# An antibody Fv against bacterial 50S ribosomal protein L20

The binder covers a mostly helical surface of L20, a protein of the bacterial large ribosomal subunit. Aliphatic and aromatic side chains lie among charged ones here, and the adjoining loops add acidic groups.

Target sequence: MRVLAYTALPSQAVIKAGQYAYRDRRQKKRQFRQLWIARINAAARQNGISYSKFINGLKKASVEIDRKILADIAVFDKIAFTALVEKAKAALA

Starting Fv: VH: QVQLVQSGAEVKKPGSSVKVSCKASGGGSGRNLYSWVRQAPGQGLEYLGWILYVIGYAKYNEKFKGRVTITADKSTSTAYMELSSLRSEDTAVYYCARPSDDPDDGPFSLAYWGQGTMVTVSS VL: DVVMTQSPLSLPVTLGQPASISCRSSQSLLTWDGNNKLYWFQQRPGQSPRRLIYKASNRDSGVPDRFSGSGSGTDFTLKISRVEAEDVGVYYCMQTIQLPVTFGQGTKLEIK

Predicted complex (target, then binder):
């Protein structure tokens, strides 16, 4: 890749921009996790189970699925989410 | 990275069935889902369905209702798609696909694709 | 089903010139979390589709920066700032807001 020949010296602004970009990505990821949890909890409540019990039940059932995918399924396919809830409920029984 | 390797090309007669395999390698592949897509010669892409690998839940495009079955074998990281009652219109390249492990990615985003399996249905 | 409509379906372009492909959905692809469930794929002759853009505007790793995606709701655009010979192929948009996943008809990009 070719950088413009007129590129200025590395500066504190360039260094700070890199630090801000890293921090912003980390903050954005934390905010998304909060949204994912809210979506999962709402869908779990609609299926008669709390978020905490749902996650614990999935762990007991050895169902390894991250919260982002759970949140997407909760919105995208309610039948699939109900199947996950039934799996969790069965493991808690 | 993730690699999806599919079974080889098949030639089938109308009325028979075909089962295509898709073996995944790479990190995180056991926790994701698989999608199946086909492409008839010279045509666009058509979604067949998906499987939530960890619990074996599969859902199908209603267009293929009753003819498509998607399964998975967790021990071998292999997904399968079976299409029954084959017609000449089912001649296509069949692809498996899955999302990346990037948390910013969605489950149906089809980040990785297999090489495709040509299925030819002819008398 | 969500209908995805691409325009144009055939796109002859002179090398080095820009190209623009439009994709319109029959319903909004914007979700409550602020993401558009819209994706762009490139299929070179004889190859599997390759994802270029996810969630409307995010370029995949290894995708040249001459490719960019934009738009929200129902109207989306894929732009190539300077077309190269290796860009020949068919481009598809795809929605994941609703099952079944559906694709646009494809836009065949050719060098004229």
């Amino acid at each position: 890749m070719r950088v413009l020949a007129y590129t200025a010296l590395p500066s504190q602004a360039v260094i700070k921009a890199g630090q801000y970009a890293y921090r912003d990505r980390r903050q954005k990821k934390r905010q998304f996790r909060q949204l994912w949890i809210a979506r999962i909890n709402a869908a779990a409540r609609q299926n008669g189970i709390s978020y905490s019990k749902f996650i614990n039940g999935l762990k007991k059932a050895s169902v390894e699925i991250d919260r982002k995918i759970l949140a997407d399924i909760a919105v995208f396919d309610k039948i699939a989410f109900t199947a996950l809830v039934e799996k969790a409920k069965a493991a808690l029984a | 990275q993730v690699q999806l390797v599919q079974s080889g090309a098949e030639v089938k007669k109308p009325g028979s069935s075909v089962k295509v395999s898709c073996k995944a390698s790479g990190g995180g592949s056991g926790r994701n889902l698989y999608s199946w897509v086909r492409q008839a010669p010279g045509q666009g892409l058509e979604y067949l369905g998906w499987i939530l690998y960890v619990i074996g839940y599969a859902k199908y495009n209603e267009k293929f209702k009753g003819r498509v079955t998607i399964t998975a074998d967790k021990s071998t990281s292999t997904a399968y798609m079976e299409l029954s009652s084959l017609r000449s219109e089912d001649t296509a390249v069949y692809y498996c696909a899955r999302p990346s492990d990037d948390p910013d990615d969605g489950p149906f985003s089809l980040a990785y694709w297999g090489q495709g399996t040509m299925v030819t249905v002819s008398s | 089903d969500v209908v995805m409509t691409q325009s144009p379906l055939s796109l002859p372009v002179t090398l080095g010139q820009p190209a623009s492909i439009s994709c319109r959905s029959s319903q909004s692809l914007l979700t409550w979390d602020g993401n558009n469930k819209l994706y762009w794929f490139q299929q070179r002759p004889g190859q599997s589709p390759r994802r270029l853009i996810y969630k409307a505007s995010n370029r995949d790793s290894g995708v040249p920066d001459r490719f960019s995606g934009s738009g929200s709701g129902t109207d989306f655009t894929l732009k190539i700032s300077r077309v190269e010979a290796e860009d020949v192929g068919v481009y598809y948009c795809m929605q994941t807001i609703q099952l079944p996943v559906t694709f646009g008809q494809g836009t065949k990009l050719e060098i004229k």

All structures and binding effects described here come from computation, and none has been measured. Numbering is sequential along each chain. Binder residues are marked VH or VL, and unmarked residues belong to L20.

At the start, CDR-H2 lies across Val63, Ile73 and Leu84, with polar contacts to Asp77. CDR-H3 meets Ile69, Asp72 and Phe76, CDR-H1 reaches Glu64, and CDR-L1 rests against Leu35 and Arg39.

## Candidate 1

VH R31Q/L52F/G106I is computed to be strongly unfavorable. In the starting design, VH Arg31 touches Glu64, VH Leu52 sits against Ile73 and Leu84, and VH Gly106 grazes Lys68 and Asp72. The variant cannot be placed reliably, so crowding by the larger side chains is only a guess. The starting design stays.

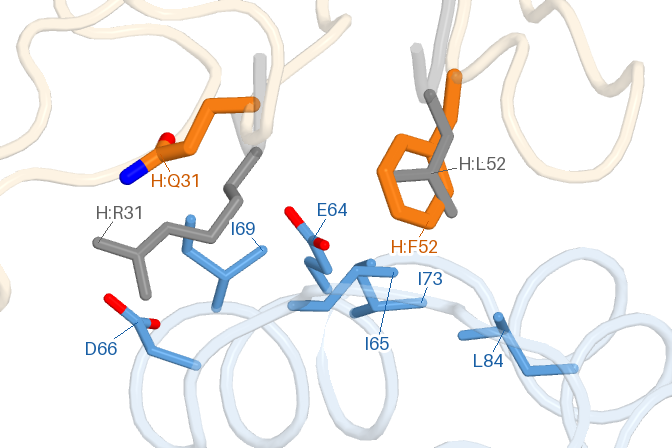
VH L52F/R31Q near Glu64, Ile73 and Leu84, with old side chains gray, new ones orange and target residues blue. Here and below, any dashes link polar atoms that lie close in one sampled model; some don't hold up in repeat predictions, and the text doesn't count them.

## Candidate 2

With VH S29P and VL T31S, the modelled interface improves greatly. VH Ser29 has no stable partner, whereas the proline lies against Glu64, and neighboring VH Gly30 gains a backbone hydrogen bond to Asp66. Proline may hold CDR-H1 in a suitable shape.

Neither side chain at VL 31 makes a lasting contact, although VL Trp32 now reaches Ala71 and VH Trp50 reaches Ile73. The credit cannot be divided, and both substitutions are carried forward.

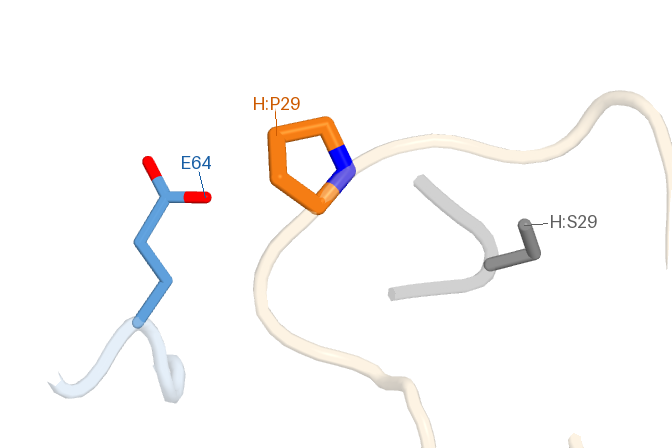
VH S29P beside Glu64, with the old binder superposed on the new pose.

## Candidate 3

VH Y57M/K59S/G106I leaves predicted binding essentially unchanged. VH Tyr57 hydrogen-bonds to Asp77 and covers Ile79 and Ala80, while methionine meets Leu84 instead. VH Ser59 replaces the salt bridge to Asp77 with a hydrogen bond, and VH Ile106 remains peripheral. New hydrogen bonds from VH Trp50 to Asp77 and VL Leu99 to the Phe76 backbone may offset losses that include the Asp66 bond. Nothing is carried forward.

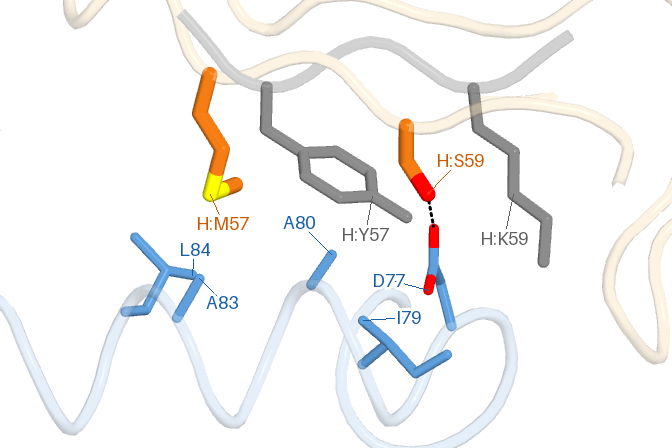
VH Y57M/K59S with Asp77, Ile79, Ala80 and Leu84.

## Candidate 4

VH L52I/Y53L with VL T96G is computed to be favorable. VH Ile52 retains Leu84 but gives up the leucine's contacts with Ile65 and Ile73. VH 53 stays off the target, and VL 96 still only brushes Phe76. The benefit may be indirect, since VL Trp32 and VL Asp33 both gain contact with Lys68. This becomes the best design so far.

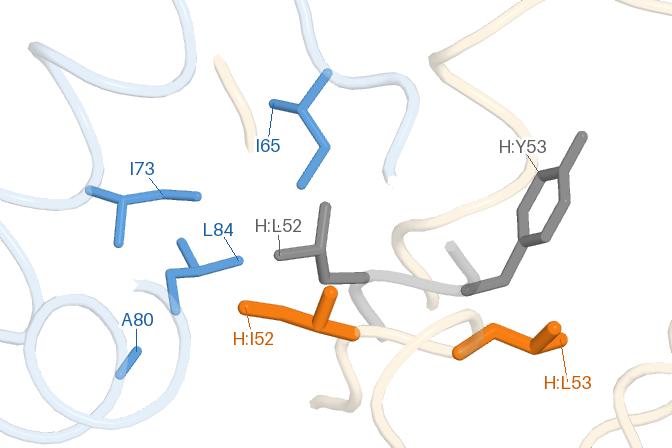
VH L52I/Y53L with Ile65, Ile73, Ala80 and Leu84.

## Candidate 5

The modelled interface deteriorates sharply with VH P29S and VL W32S. The proline's contact with Glu64 disappears. VL Trp32 spans Trp36, Arg39, Lys68, Ala71 and Val75 and hydrogen-bonds to Asp72, while serine holds none of these. The binder also shifts, bringing VH Pro103 against Phe32 and Trp36. Either loss could matter, and neither substitution is kept.

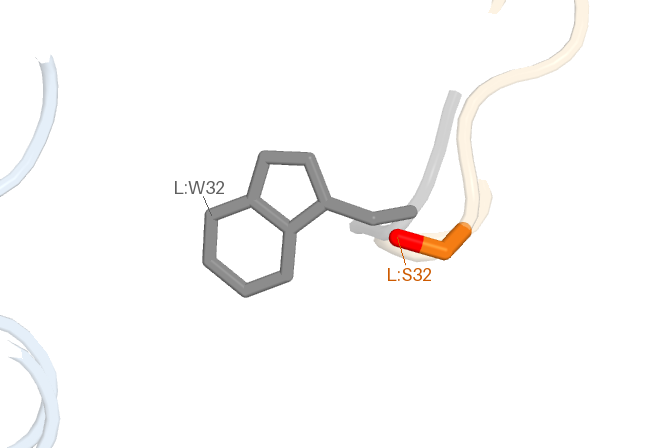
VL W32S, with the old binder superposed on the new pose and no target residue near enough to show.

## Candidate 6

VL S31V/G34I is computed to be unfavorable. VL Ser31 only skims Phe76, and neither new side chain engages L20. Between them, VL Trp32 loses its Asp72 hydrogen bond, and both it and VL Asp33 leave Lys68. Branched residues may distort CDR-L1, outweighing a new salt bridge from VL Lys37 to Asp72. The pair is dropped.

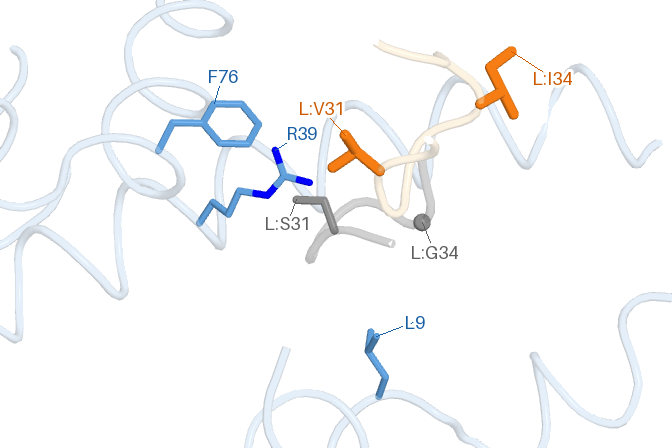
VL S31V/G34I with Leu9, Arg39 and Phe76.

## Candidate 7

With VH Y34I/K59Y, the modelled interface improves. VH 34 has no persistent target contact before or after, and VH Tyr59 exchanges the lysine's salt bridge for a glancing touch on Asp77. These contacts do not explain the gain, but they suggest the salt bridge is dispensable. Both substitutions join the best design so far.

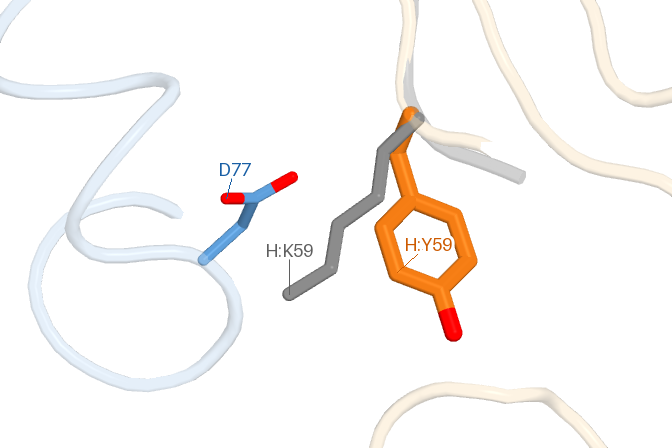
VH K59Y beside Asp77.

## Candidate 8

Combining VH Y59K with VL W32S is computed to be unfavorable. The restored lysine leans on Asp77 without recovering its salt bridge. VL Ser32 hydrogen-bonds to Arg39, probably a poor exchange for an indole that covers both the Leu35 and Asp72 helices. Neither substitution is retained.

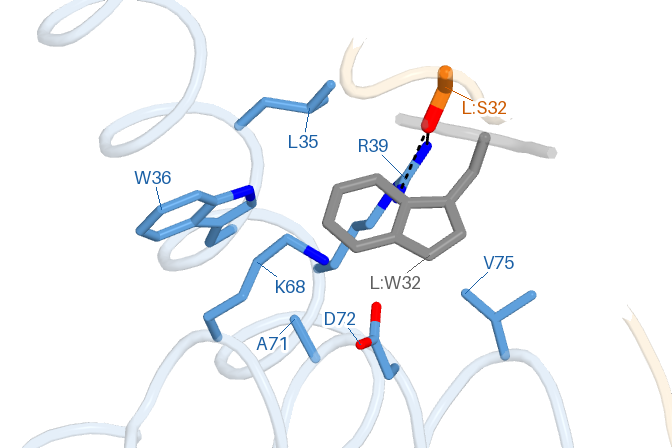
VL W32S among Leu35, Trp36, Arg39 and Asp72.

## Candidate 9

VH Y59I/G106L with VL G96D makes the modelled interface deteriorate severely. The original residues lie at the fringes of Asp77, Ile69/Asp72 and Phe76, respectively, and the variant has no dependable pose. Added bulk in CDR-H3 or a carboxylate near this partly acidic surface could be responsible. The best design so far is unchanged.

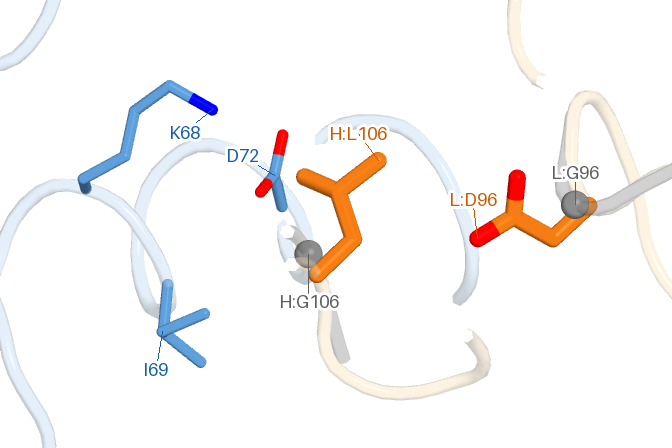
VH G106L and VL G96D overlaid on the earlier pose, near Lys68, Ile69 and Asp72.

## Candidate 10

VH F108W with VL W32S is computed to be highly unfavorable. VH Phe108 packs against Phe76, but the larger tryptophan only grazes that ring and Asp72, suggesting a poorer fit. VL Ser32 again offers an Arg39 hydrogen bond in place of broad packing. Both aromatic contacts suffer together, and the candidate is set aside.

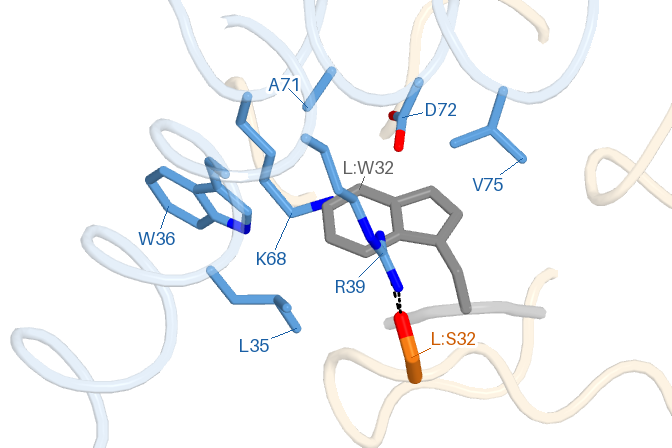
VL W32S with Trp36, Arg39, Lys68 and Asp72.

## Candidate 11

Under VL W32S/L99I, the modelled interface deteriorates. In CDR-L3, isoleucine preserves the leucine's contact with Asp77, while VL Ser32 scarcely reaches Leu35 and Arg39. Because the other exchange is conservative, the missing indole is the likelier cause. Neither substitution goes forward.

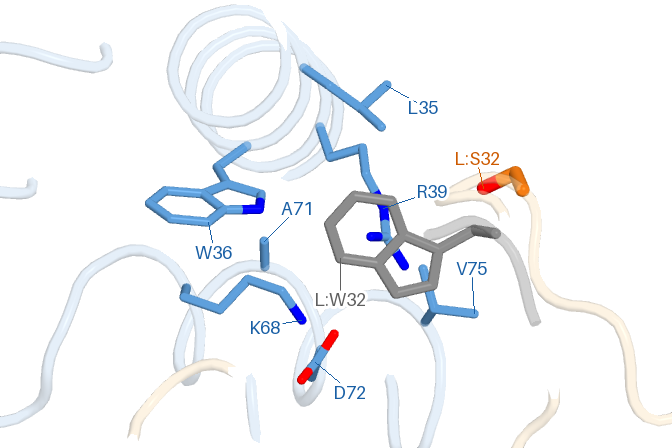
VL W32S facing Leu35, Arg39, Ala71 and Val75.

## Candidate 12

VH G56S/Y57F is computed to be very unfavorable. VH 56 remains out of steady contact. Lacking the hydroxyl, VH Phe57 cannot hydrogen-bond to Asp77, and it leaves Ile79, Ala80 and Ala83 for Val63 and Leu84. VH Trp50 also loses packing against Asp77, and VH Ile55 loses Val63. The hydroxyl may orient the ring, or the glycine may permit a turn that serine resists. Both original residues stay.

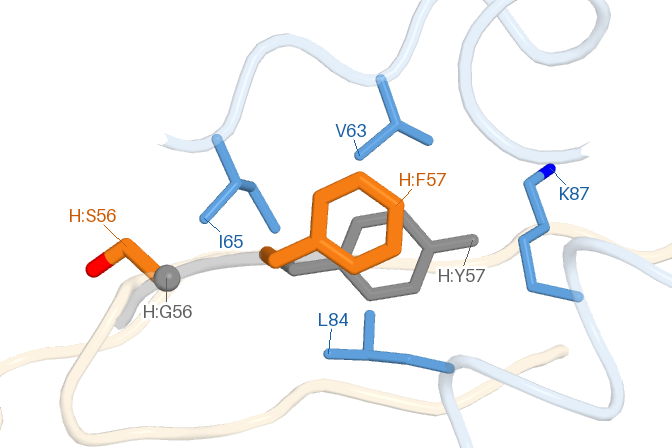
VH G56S/Y57F near Val63, Ile65, Leu84 and Lys87, with the old binder superposed on the new pose.

## Candidate 13

With VH V54A and VL W32S/L99M, the modelled interface deteriorates greatly. The substitutions shorten the side chain facing Val63, remove the CDR-L1 indole and alter a neighbor of Asp77. Lost packing is a plausible cause, but the pose is too uncertain to assign new contacts. The candidate is discarded.

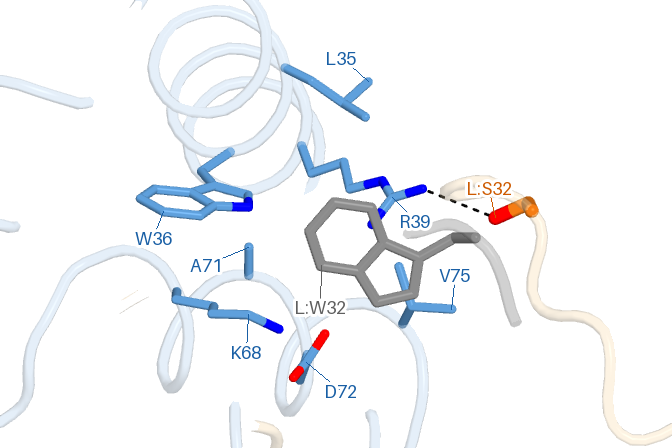
VL W32S shown with Leu35, Trp36, Lys68 and Val75.

## Candidate 14

VH D104K with VL L99Y is computed to be unfavorable. VH Asp104 lightly touches Lys68, whereas the lysine lies against Trp36. VL Tyr99 keeps the Asp77 contact, adds a hydrogen bond to it and reaches Phe76. However, VH Trp50 loses both its packing and its hydrogen bond with Asp77, so the tyrosine may be competing with a better partner. Neither substitution is adopted.

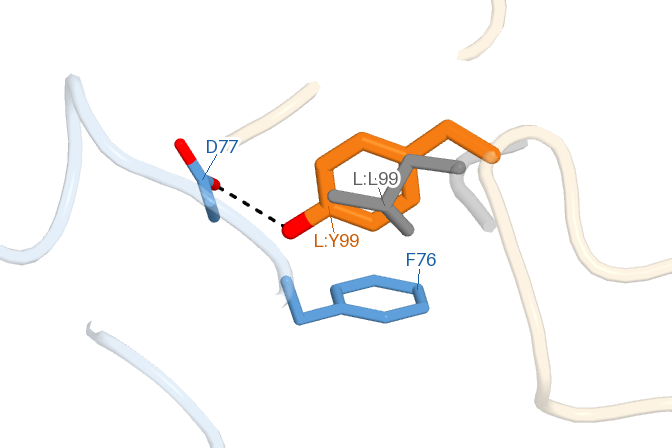
VL L99Y beside Phe76 and Asp77.

## Candidate 15

A large deterioration of the modelled interface follows VL W32S/I97L. Serine holds none of the tryptophan's contacts, and VL 97 trades a marginal approach to Phe76 for one to Glu86. VL Asp33 loses packing with Lys68 and VH Pro103 with Asp66, suggesting that the disturbance spreads to CDR-H3. The best design so far stands.

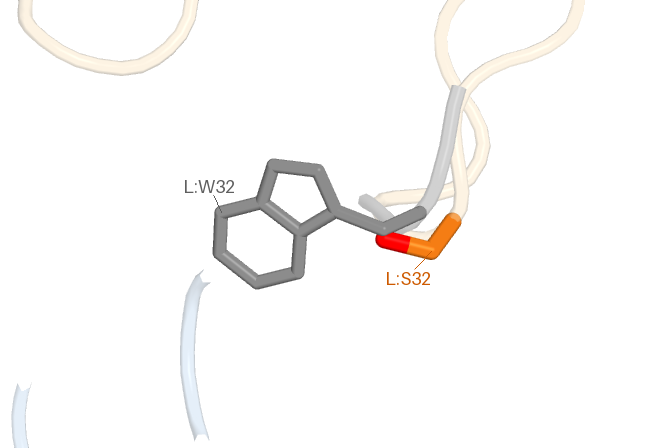
VL W32S, with the old binder overlaid on the new pose and no target residue within drawing range.

## Candidate 16

VH G106Y with VL L99V is computed to be strongly unfavorable. VL Val99 keeps Asp77 and adds packing and a backbone hydrogen bond with Phe76. VH Tyr106 makes only faint contacts, as the glycine does, while VH Pro103 comes away from Asp66 and Lys68. Replacing glycine may reshape CDR-H3 at a cost that exceeds the gains. The pair is not kept.

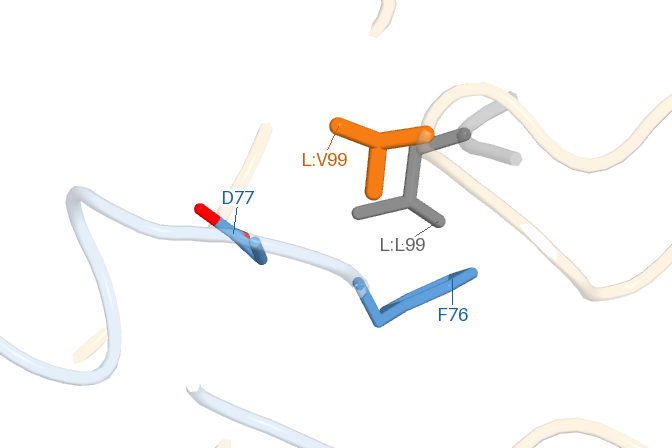
VL L99V beside Phe76 and Asp77.

## What L20 wants from a binder

The best design overall is candidate 7, whose predicted binding is far better than that of the start. It carries VH S29P/Y34I/L52I/Y53L/K59Y and VL T31S/T96G, and its interface is modelled with confidence.

Final Fv: VH: QVQLVQSGAEVKKPGSSVKVSCKASGGGPGRNLISWVRQAPGQGLEYLGWIILVIGYAYYNEKFKGRVTITADKSTSTAYMELSSLRSEDTAVYYCARPSDDPDDGPFSLAYWGQGTMVTVSS VL: DVVMTQSPLSLPVTLGQPASISCRSSQSLLSWDGNNKLYWFQQRPGQSPRRLIYKASNRDSGVPDRFSGSGSGTDFTLKISRVEAEDVGVYYCMQGIQLPVTFGQGTKLEIK

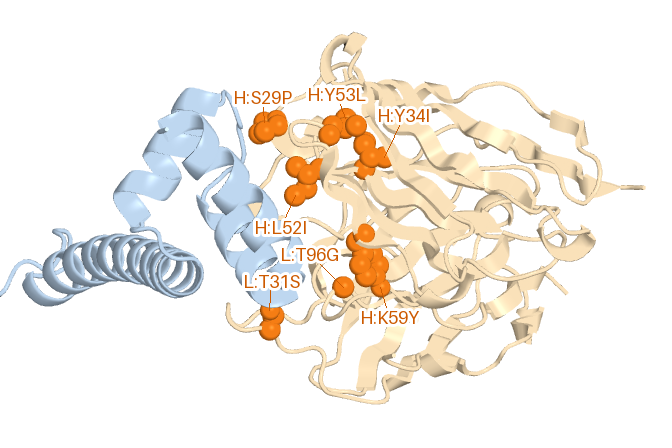
The final complex, with L20 pale blue, the binder pale orange and side chains that differ from the start as orange spheres.

The predictions favor tryptophan at VL 32, bridging the helices and hydrogen-bonding to Asp72, with VL Asp33 pairing with Lys68. Every candidate with serine at VL 32 fares worse, although that substitution never appears alone.

In CDR-H2, they favor aliphatic side chains at VH 52, 54 and 55 over the patch formed by Val63, Ala83 and Leu84. VH Trp50 and VH Tyr57 supply hydrogen bonds to Asp77, which does not appear to need a salt bridge. The preferred models also place VH Phe108 against Phe76 and use prolines for packing: VH 29 at Glu64, VH 103 at Asp66 and Lys68, and VH 107 at Ile69 and Asp72.

Since the substitutions come in groups, the cautions are inferences. The predictions mostly disfavor replacing loop glycines at VL 34, VH 56 and VH 106, though VH Ile106 is tolerated in one combination. They also disfavor new contacts at VL 99 when established ones are lost elsewhere.